Interviewer: An arginine stands out at this site on 5-hydroxyisourate hydrolase, among histidines and nonpolar side chains. The binder is a nanobody, and both chains are numbered sequentially.

The target is: MSTSSTASVSTHILDTSIGRPAPGVPVSLSARGGAGWTELGTSATDTDGRCKDLPALPEGTTHVRLGFDTEAYLSAHRDSGAFFPEVTVTFAVVPGEHYHVPLLLNPFGYSVYRGS

The starting binder is: EVQLVESGGGVVQPGGSLRLSCAASGFRYPSEEEYWYRQAAGIERELIASILVGDITYYADSVKGRFTISRDNSENTMYLQMNSLRAEDTGLYYCVKYEYWSGPAADYIDEKHWGQGTLVTVSS

Predicted starting complex, target first:
């Protein structure tokens, strides 16, 4: 029997312009359960582009928001600048489930999906 | 336990072809993030090909047009077709697959798996 009663979230970033992970991108997590949004904390992608240390969600959370601070990463490609200085993704959650929600990022596009 | 086993390496003349396979076992679901790396003696490991969700593929400039990555999820096997091989393609070729999925929190996995490598030697 699972003892987890809250949802949890992880993510990773892949840079699709070069087909490899995007390290060092700050990631924030916010939660909503009734009153507006509460920011829970911030982490960053590691050398594999993973962010696995996001804060636990409070009980009663129904929606979460991942905020990807992409400005510095994308600005390293001088010619394109940072057209997406940030990317935010909001999705619904239910207790007891883990949500792995990657970001596929390039200078002028992105895609988000829920991992299997 | 997840295991990755590469095969198909060998000795080939310049201009030749080889097809590498990476057979996986122990995955609950097929991986959506898979890579081939290679490493020549004395240099850093190089990412040469990626196959991502939706079968989106990417290649390093050094192999683009000559190598093709593919996968057969019903067999949990990834492939690298290498054509027009050159001496600088010599090295140990590794497959990498990430294991991740959403689901019951007690069962969640997000892990990186490496194969042991298969040797490719291109020599006249």
């Amino acid at each position: 029997m699972s003892t987890s009663s809250t949802a949890s979230v992880s993510t990773h970033i892949l840079d699709t312009s070069i087909g490899r992970p995007a390290p060092g991108v700050p990631v924030s997590l916010s939660a909503r359960g009734g009153a507006g949004w509460t920011e829970l904390g911030t982490s960053a992608t590691d050398t594999d582009g993973r962010c696995k240390d996001l804060p636990a969600l409070p009980e009663g959370t129904t929606h979460v928001r991942l905020g990807f601070d992409t400005e510095a990463y994308l600005s390293a490609h001088r010619d394109s600048g940072a057209f997406f200085p940030e990317v935010t993704v909001t999705f619904a959650v239910v207790p007891g489930e883990h949500y792995h929600v990657p970001l596929l990022l390039n200078p002028f596009g992105y895609s988000v999906y829920r991992g299997s | 336990e997840v295991q990755l086993v590469e095969s198909g390496g060998g000795v080939v003349q310049p201009g030749g072809s080889l097809r590498l396979s990476c057979a996986a076992s122990g995955f609950r679901y097929p991986s959506e993030e898979e890579y081939w790396y290679r490493q020549a003696a004395g240099i850093e490991r190089e990412l040469i090909a990626s196959i991502l969700v939706g079968d989106i593929t990417y290649y390093a400039d050094s192999v683009k047009g000559r190598f093709t990555i593919s996968r057969d999820n019903s067999e949990n096997t990834m492939y690298l077709q290498m054509n027009s091989l050159r001496a600088e393609d010599t090295g140990l070729y590794y497959c990498v697959k990430y294991e991740y999925w959403s689901g019951p929190a007690a069962d969640y996995i997000d892990e990186k798996h490496w194969g042991q490598g298969t040797l490719v030697t291109v020599s006249s």

How does the binder meet that arginine?

Designer: The target's R50 forms salt bridges with binder E33 in CDR1 and D110 in CDR3, while binder Y98 lies against it. CDR2 covers target L14, G19 and Y113. Every structure and binding outcome here is a computer prediction, not a measurement.

Interviewer: Which way does affinity move with A to Y at position 105 of the binder?

Designer: Downward, in the prediction. Binder A105, in CDR3, shares a backbone hydrogen bond with target G96. Tyrosine loses it and only grazes target G96 and H98, so the bulky ring may displace the loop.

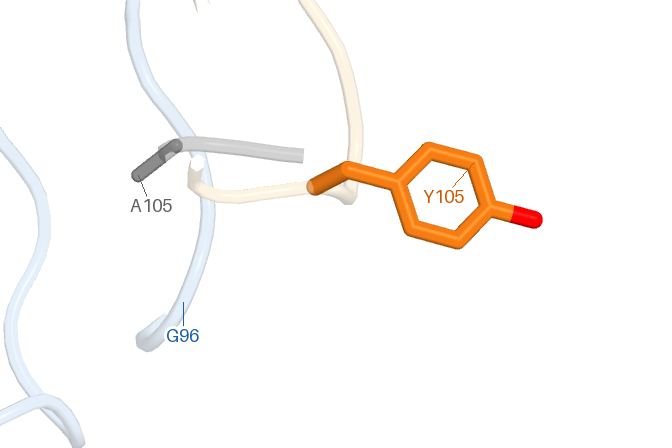
A to Y at position 105 near target G96, with the old binder overlaid on the new pose, the old side chain gray, the new one orange and the target blue. Here and below, any dashes link polar atoms that lie close in one sampled model; the text goes by what most predictions agree on, which may be fewer bonds.

Interviewer: Assess whether Y to R at position 98, with W to Y at position 101, damages binding.

Designer: It does; predicted binding suffers badly. In CDR3, Y98 touches target D48 and R50, hydrogen bonding to the former, and W101 rests on target S116. The candidate has no reliable pose. Repulsion from R50 is plausible, but neither edit is isolated.

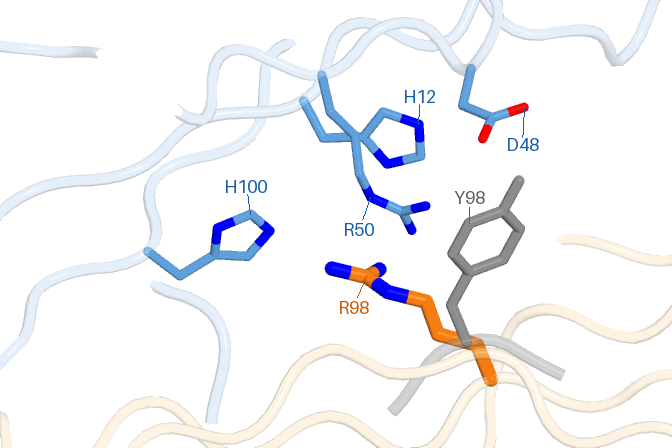
Y to R at position 98, with target H12, D48, R50 and H100.

Interviewer: Does V to Y at position 53, with A to T at position 106, help or hurt?

Designer: It helps predicted binding, and both edits carry forward. In CDR2, tyrosine keeps valine's contact with target Y113 and also reaches target L104, though binder S102 loses a hydrogen bond to target R114. Position 106, in CDR3, has no lasting contact either way, so the ring is the likelier contributor.

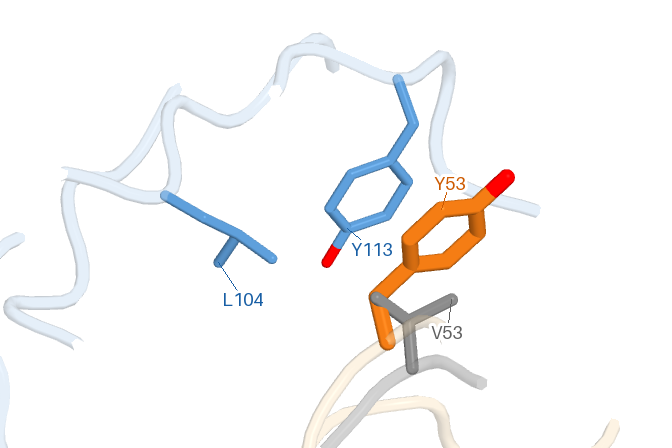
V to Y at position 53, with target L104 and Y113.

Interviewer: Where does affinity go with L to F at position 52?

Designer: Upward, as modelled, making this the best design so far. Leucine in this CDR2 position meets only target L14, whereas phenylalanine spans target L14, T16, G19 and L104, taking over the last from binder Y53. The broad ring seems to cover this largely nonpolar patch more fully.

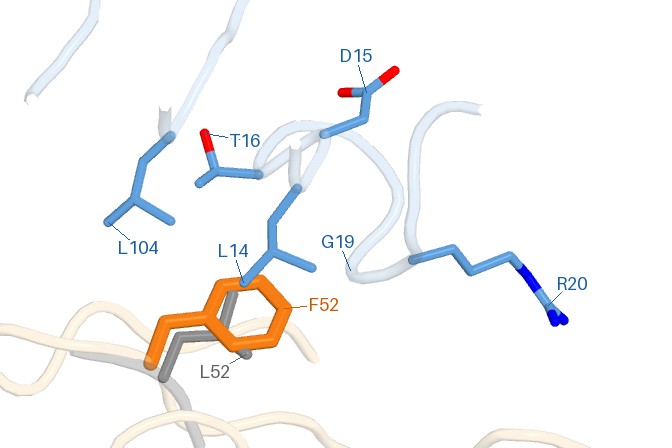
L to F at position 52, with target L14, T16, G19 and L104.

Interviewer: Is binding damaged by E to A at position 33 plus G to I at position 103?

Designer: It is; computed binding suffers. Alanine still touches target L14 but cannot form the salt bridge to R50. In CDR3, isoleucine loses glycine's backbone hydrogen bond to target H98, perhaps because a branched residue bends less freely. Either loss could matter.

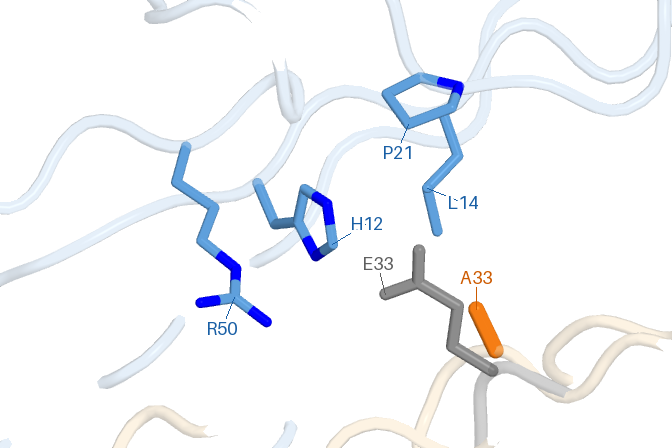
E to A at position 33, with target H12, L14, P21 and R50.

Interviewer: Does F to D at position 52, with T to H at position 106, help or hurt?

Designer: It hurts greatly in the prediction, and no dependable pose emerges. Binder T106 has no stable contact to lose, while F52 covers the patch around target L14. Burying a charge there would probably be costly.

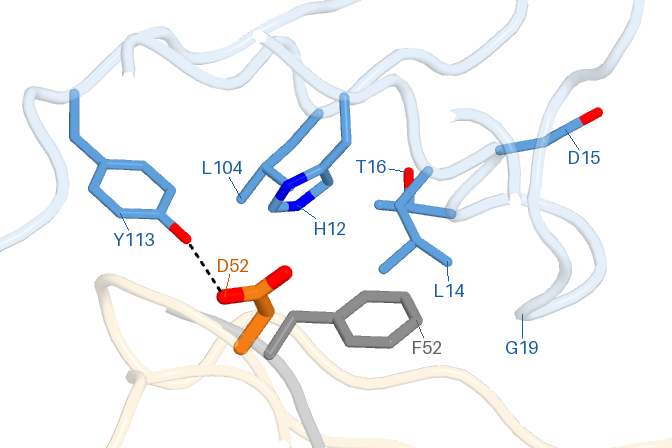
F to D at position 52, with target L14, T16, G19 and L104.

Interviewer: Which direction does affinity take with S to G at position 50 and D to T at position 110?

Designer: Sharply downward, by prediction. In CDR2, glycine gives up serine's hydrogen bond to the target's G19 backbone. Threonine reduces aspartate's salt bridge with target R50 to a hydrogen bond, and binder E33 loses its bridge too. The blame cannot be divided between the edits.

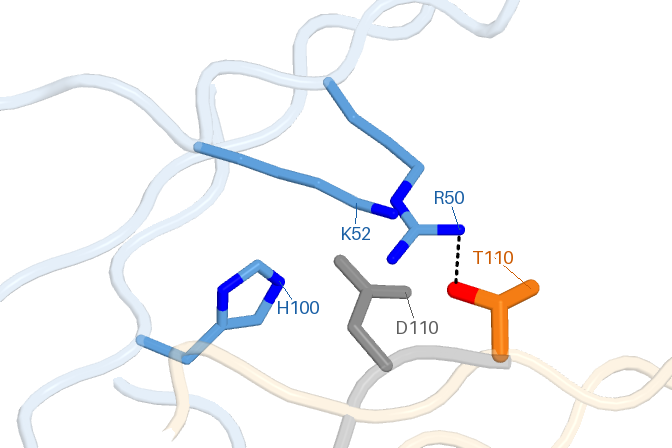
D to T at position 110, with target R50, K52 and H100.

Interviewer: Assess whether Y to R at position 58, with G to R at position 103, damages binding.

Designer: It doesn't; predicted binding is about level, and neither edit is kept. In CDR2, R58 lies along target S17, I18 and G19 as tyrosine does, adding a hydrogen bond to the S17 backbone. Binder R103 trades the bond to target H98 for one to target S116, but approaches the target's positive R114. Gains and losses may cancel.

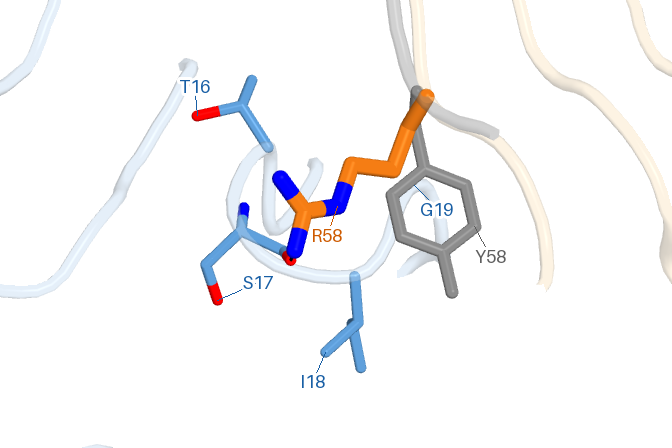
Y to R at position 58, with target T16, S17, I18 and G19.

Interviewer: Do E to Y at position 32 and F to L at position 52 help or hurt?

Designer: They hurt modelled binding severely. In CDR1, E32 leans on target Y113, whereas tyrosine merely brushes target S116. Leucine reaches only target L14. That undoes an earlier gain and probably explains part of the drop.

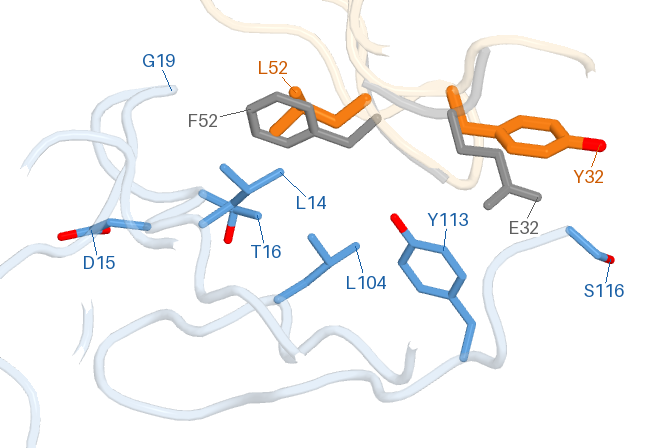
F to L at position 52 and E to Y at position 32, with target L14, L104, Y113 and S116.

Interviewer: How does affinity move with E to Q at position 33 and Y to Q at position 108?

Designer: Far downward, as computed. Binder Q33 hydrogen bonds to target R50 but lacks the charge for a salt bridge. In CDR3, Y108 hydrogen bonds to target S10 and sits against target H98, while glutamine finds no lasting partner. The missing charge and the missing ring may both contribute.

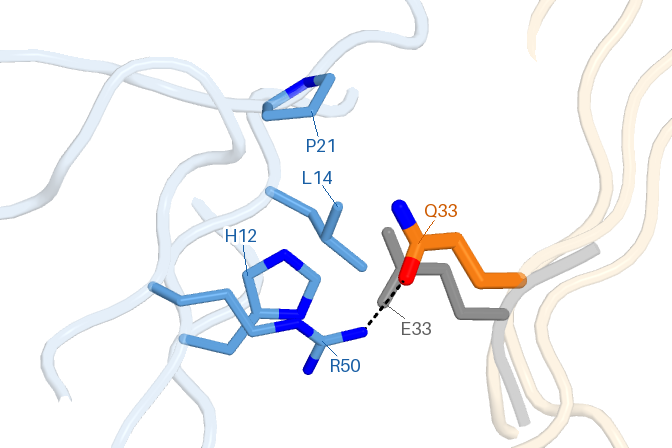
E to Q at position 33, with target H12, L14, P21 and R50.

Interviewer: Does Y to W at position 98, with T to A at position 106, damage binding?

Designer: It doesn't; predicted binding improves, and this becomes the best design so far. Binder Y98 by now touches only target R50, while tryptophan covers target D48 as well. Its larger flat face may suit that charged pair. Position 106 still makes no steady contact, although its edit could play a part.

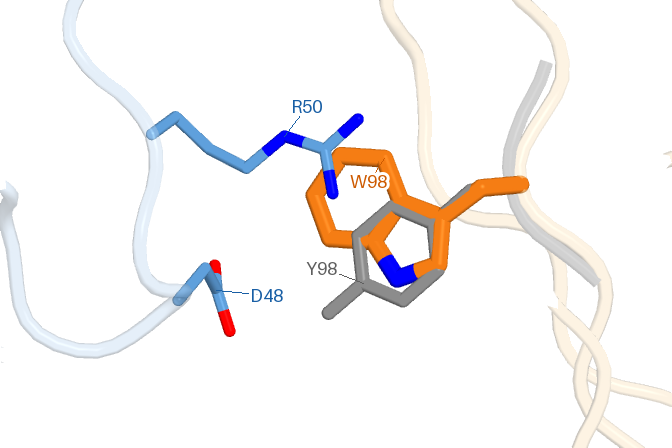
Y to W at position 98, with target D48 and R50.

Interviewer: Does F to H at position 52, with D to Y at position 110, help or hurt?

Designer: It hurts heavily in the prediction, leaving no trustworthy pose to inspect. Presumably histidine is too polar for the patch around target L14, or tyrosine cannot replace the charge facing target R50, or both.

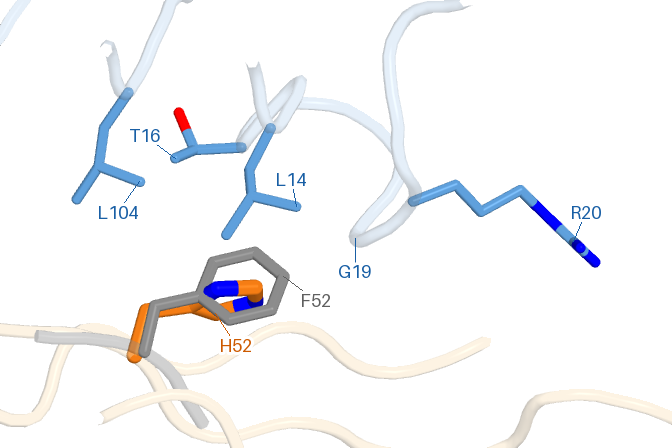
F to H at position 52, overlaid on the earlier design's pose, with target L14, T16, G19 and L104.

Interviewer: Which way does affinity go with D to R at position 110 alone?

Designer: Steeply downward, as modelled. A salt bridge gives way to a positive charge beside target R50. Binder E33 and W98 also lose their hold on R50, suggesting that repulsion unsettles the whole cluster.

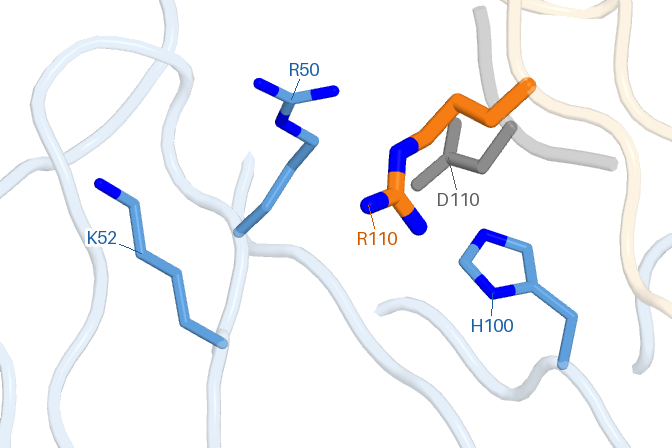
D to R at position 110, with target R50, K52 and H100.

Interviewer: Assess whether S to T at position 50 damages binding.

Designer: It doesn't; expected binding is stable, and serine stays. Both residues touch target G19 and hydrogen bond to its backbone. The shared hydroxyl appears to do the work, with room for an extra methyl group.

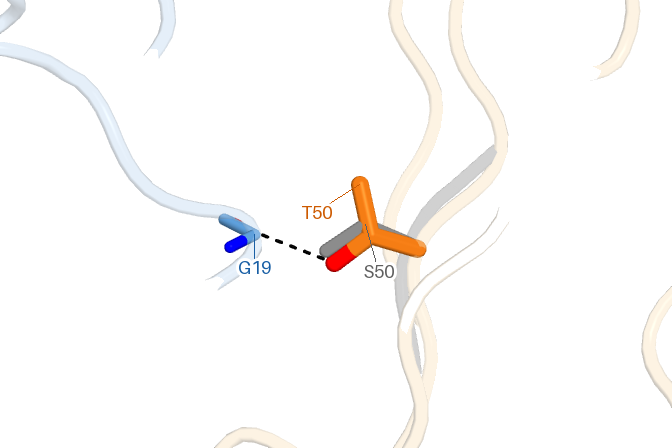
S to T at position 50, with target G19.

Interviewer: Do E to L at position 32 and A to Y at position 105 help or hurt?

Designer: Neither, by prediction, so they are not kept. Leucine preserves glutamate's contact with target Y113. Tyrosine again loses the backbone bond to target G96, but now binder A106 picks it up. That may explain why this candidate holds level when the tyrosine edit alone does not.

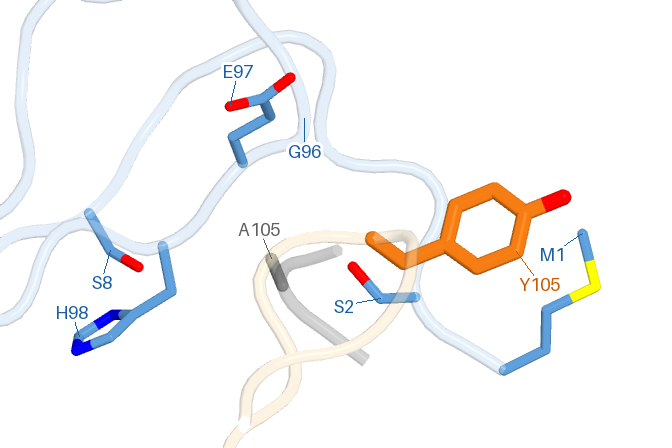
A to Y at position 105, with target S8, G96, E97 and H98.

Interviewer: Where does affinity move with F to L at position 52 and Y to T at position 108?

Designer: Downward, in the prediction. Leucine again retreats to target L14. Threonine still touches target H98 but loses tyrosine's hydrogen bonds to target S10 and H100. Both replacements seem too short to reach what the rings do.

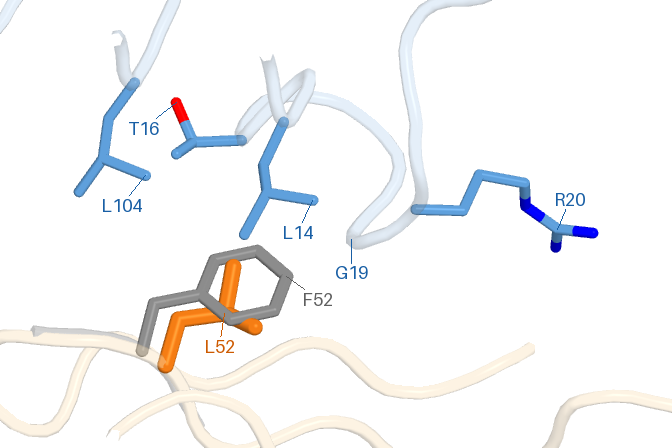
F to L at position 52, with target L14, T16, G19 and L104.

Interviewer: Is P to N at position 104 damaging to binding?

Designer: It isn't; computed binding is about the same, and proline stays. Either residue in this CDR3 position only skims target G96, E97 and H98, so there seems little to gain or lose.

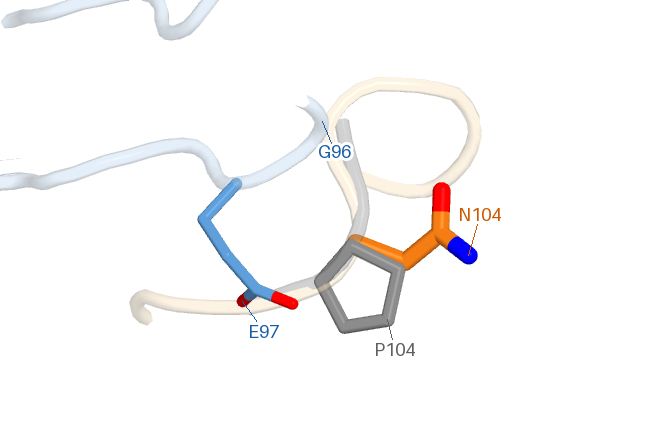
P to N at position 104, with target G96 and E97.

Interviewer: Does S to G at position 50, with S to K at position 102, help or hurt?

Designer: It hurts predicted binding greatly. Glycine again drops the bond to target G19, and binder F52 slips off target G19 and L104. In CDR3, S102 hydrogen bonds to the backbone of target H100 and G115; lysine exchanges those links for a backbone bond to target S116. Either edit could be responsible.

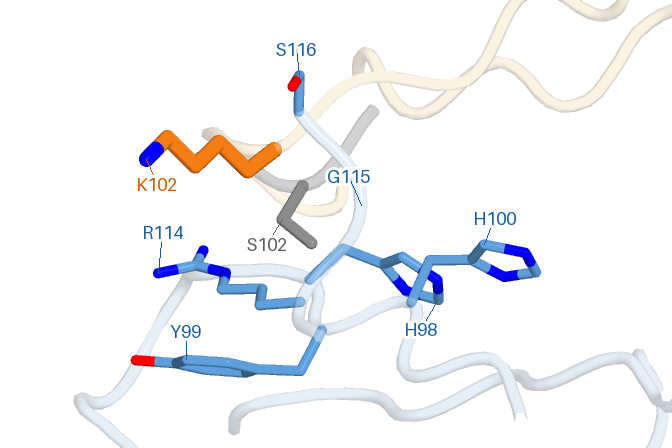
S to K at position 102, with target H100, R114, G115 and S116.

Interviewer: Which design comes out best overall?

Designer: The one with L to F at position 52, V to Y at position 53 and Y to W at position 98. It is predicted to bind far better than the start, with a confidently modelled interface.

Its sequence is: EVQLVESGGGVVQPGGSLRLSCAASGFRYPSEEEYWYRQAAGIERELIASIFYGDITYYADSVKGRFTISRDNSENTMYLQMNSLRAEDTGLYYCVKWEYWSGPAADYIDEKHWGQGTLVTVSS

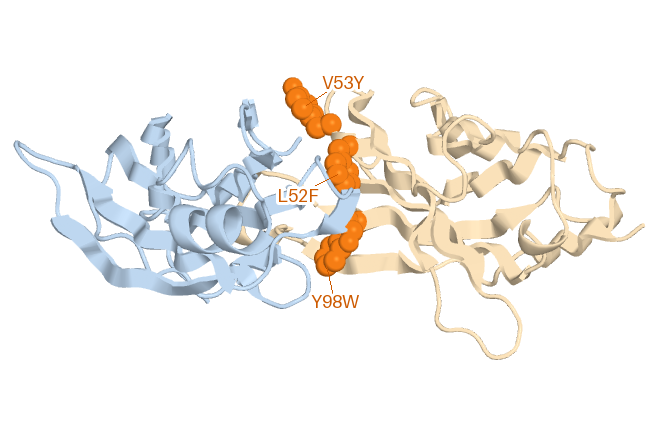
The whole final complex, with the target pale blue, the binder pale orange and the side chains that differ from the start as orange spheres.

Interviewer: What does this target want from a binder?

Designer: Around target R50, the predictions favor acidic side chains at binder positions 33 and 110 and a broad aromatic at 98. Over target L14, L104 and Y113, they favor aromatic rings at binder positions 52 and 53, with the clearest evidence for F52.

They also favor a small hydroxyl at binder position 50 for target G19, and a CDR3 that keeps its backbone bonds to target G96 and H98. Binder S102 and Y108 look worth preserving, though that rests on paired edits. Binder position 104 tolerates asparagine, while leucine at 32 and arginine at 58 pass within paired edits.

Above all, the predictions argue against a positive charge beside target R50. They also disfavor neutralizing the acids that face it, putting a smaller or polar residue at binder position 52, and adding bulk that breaks the loop's backbone bonds without replacing them.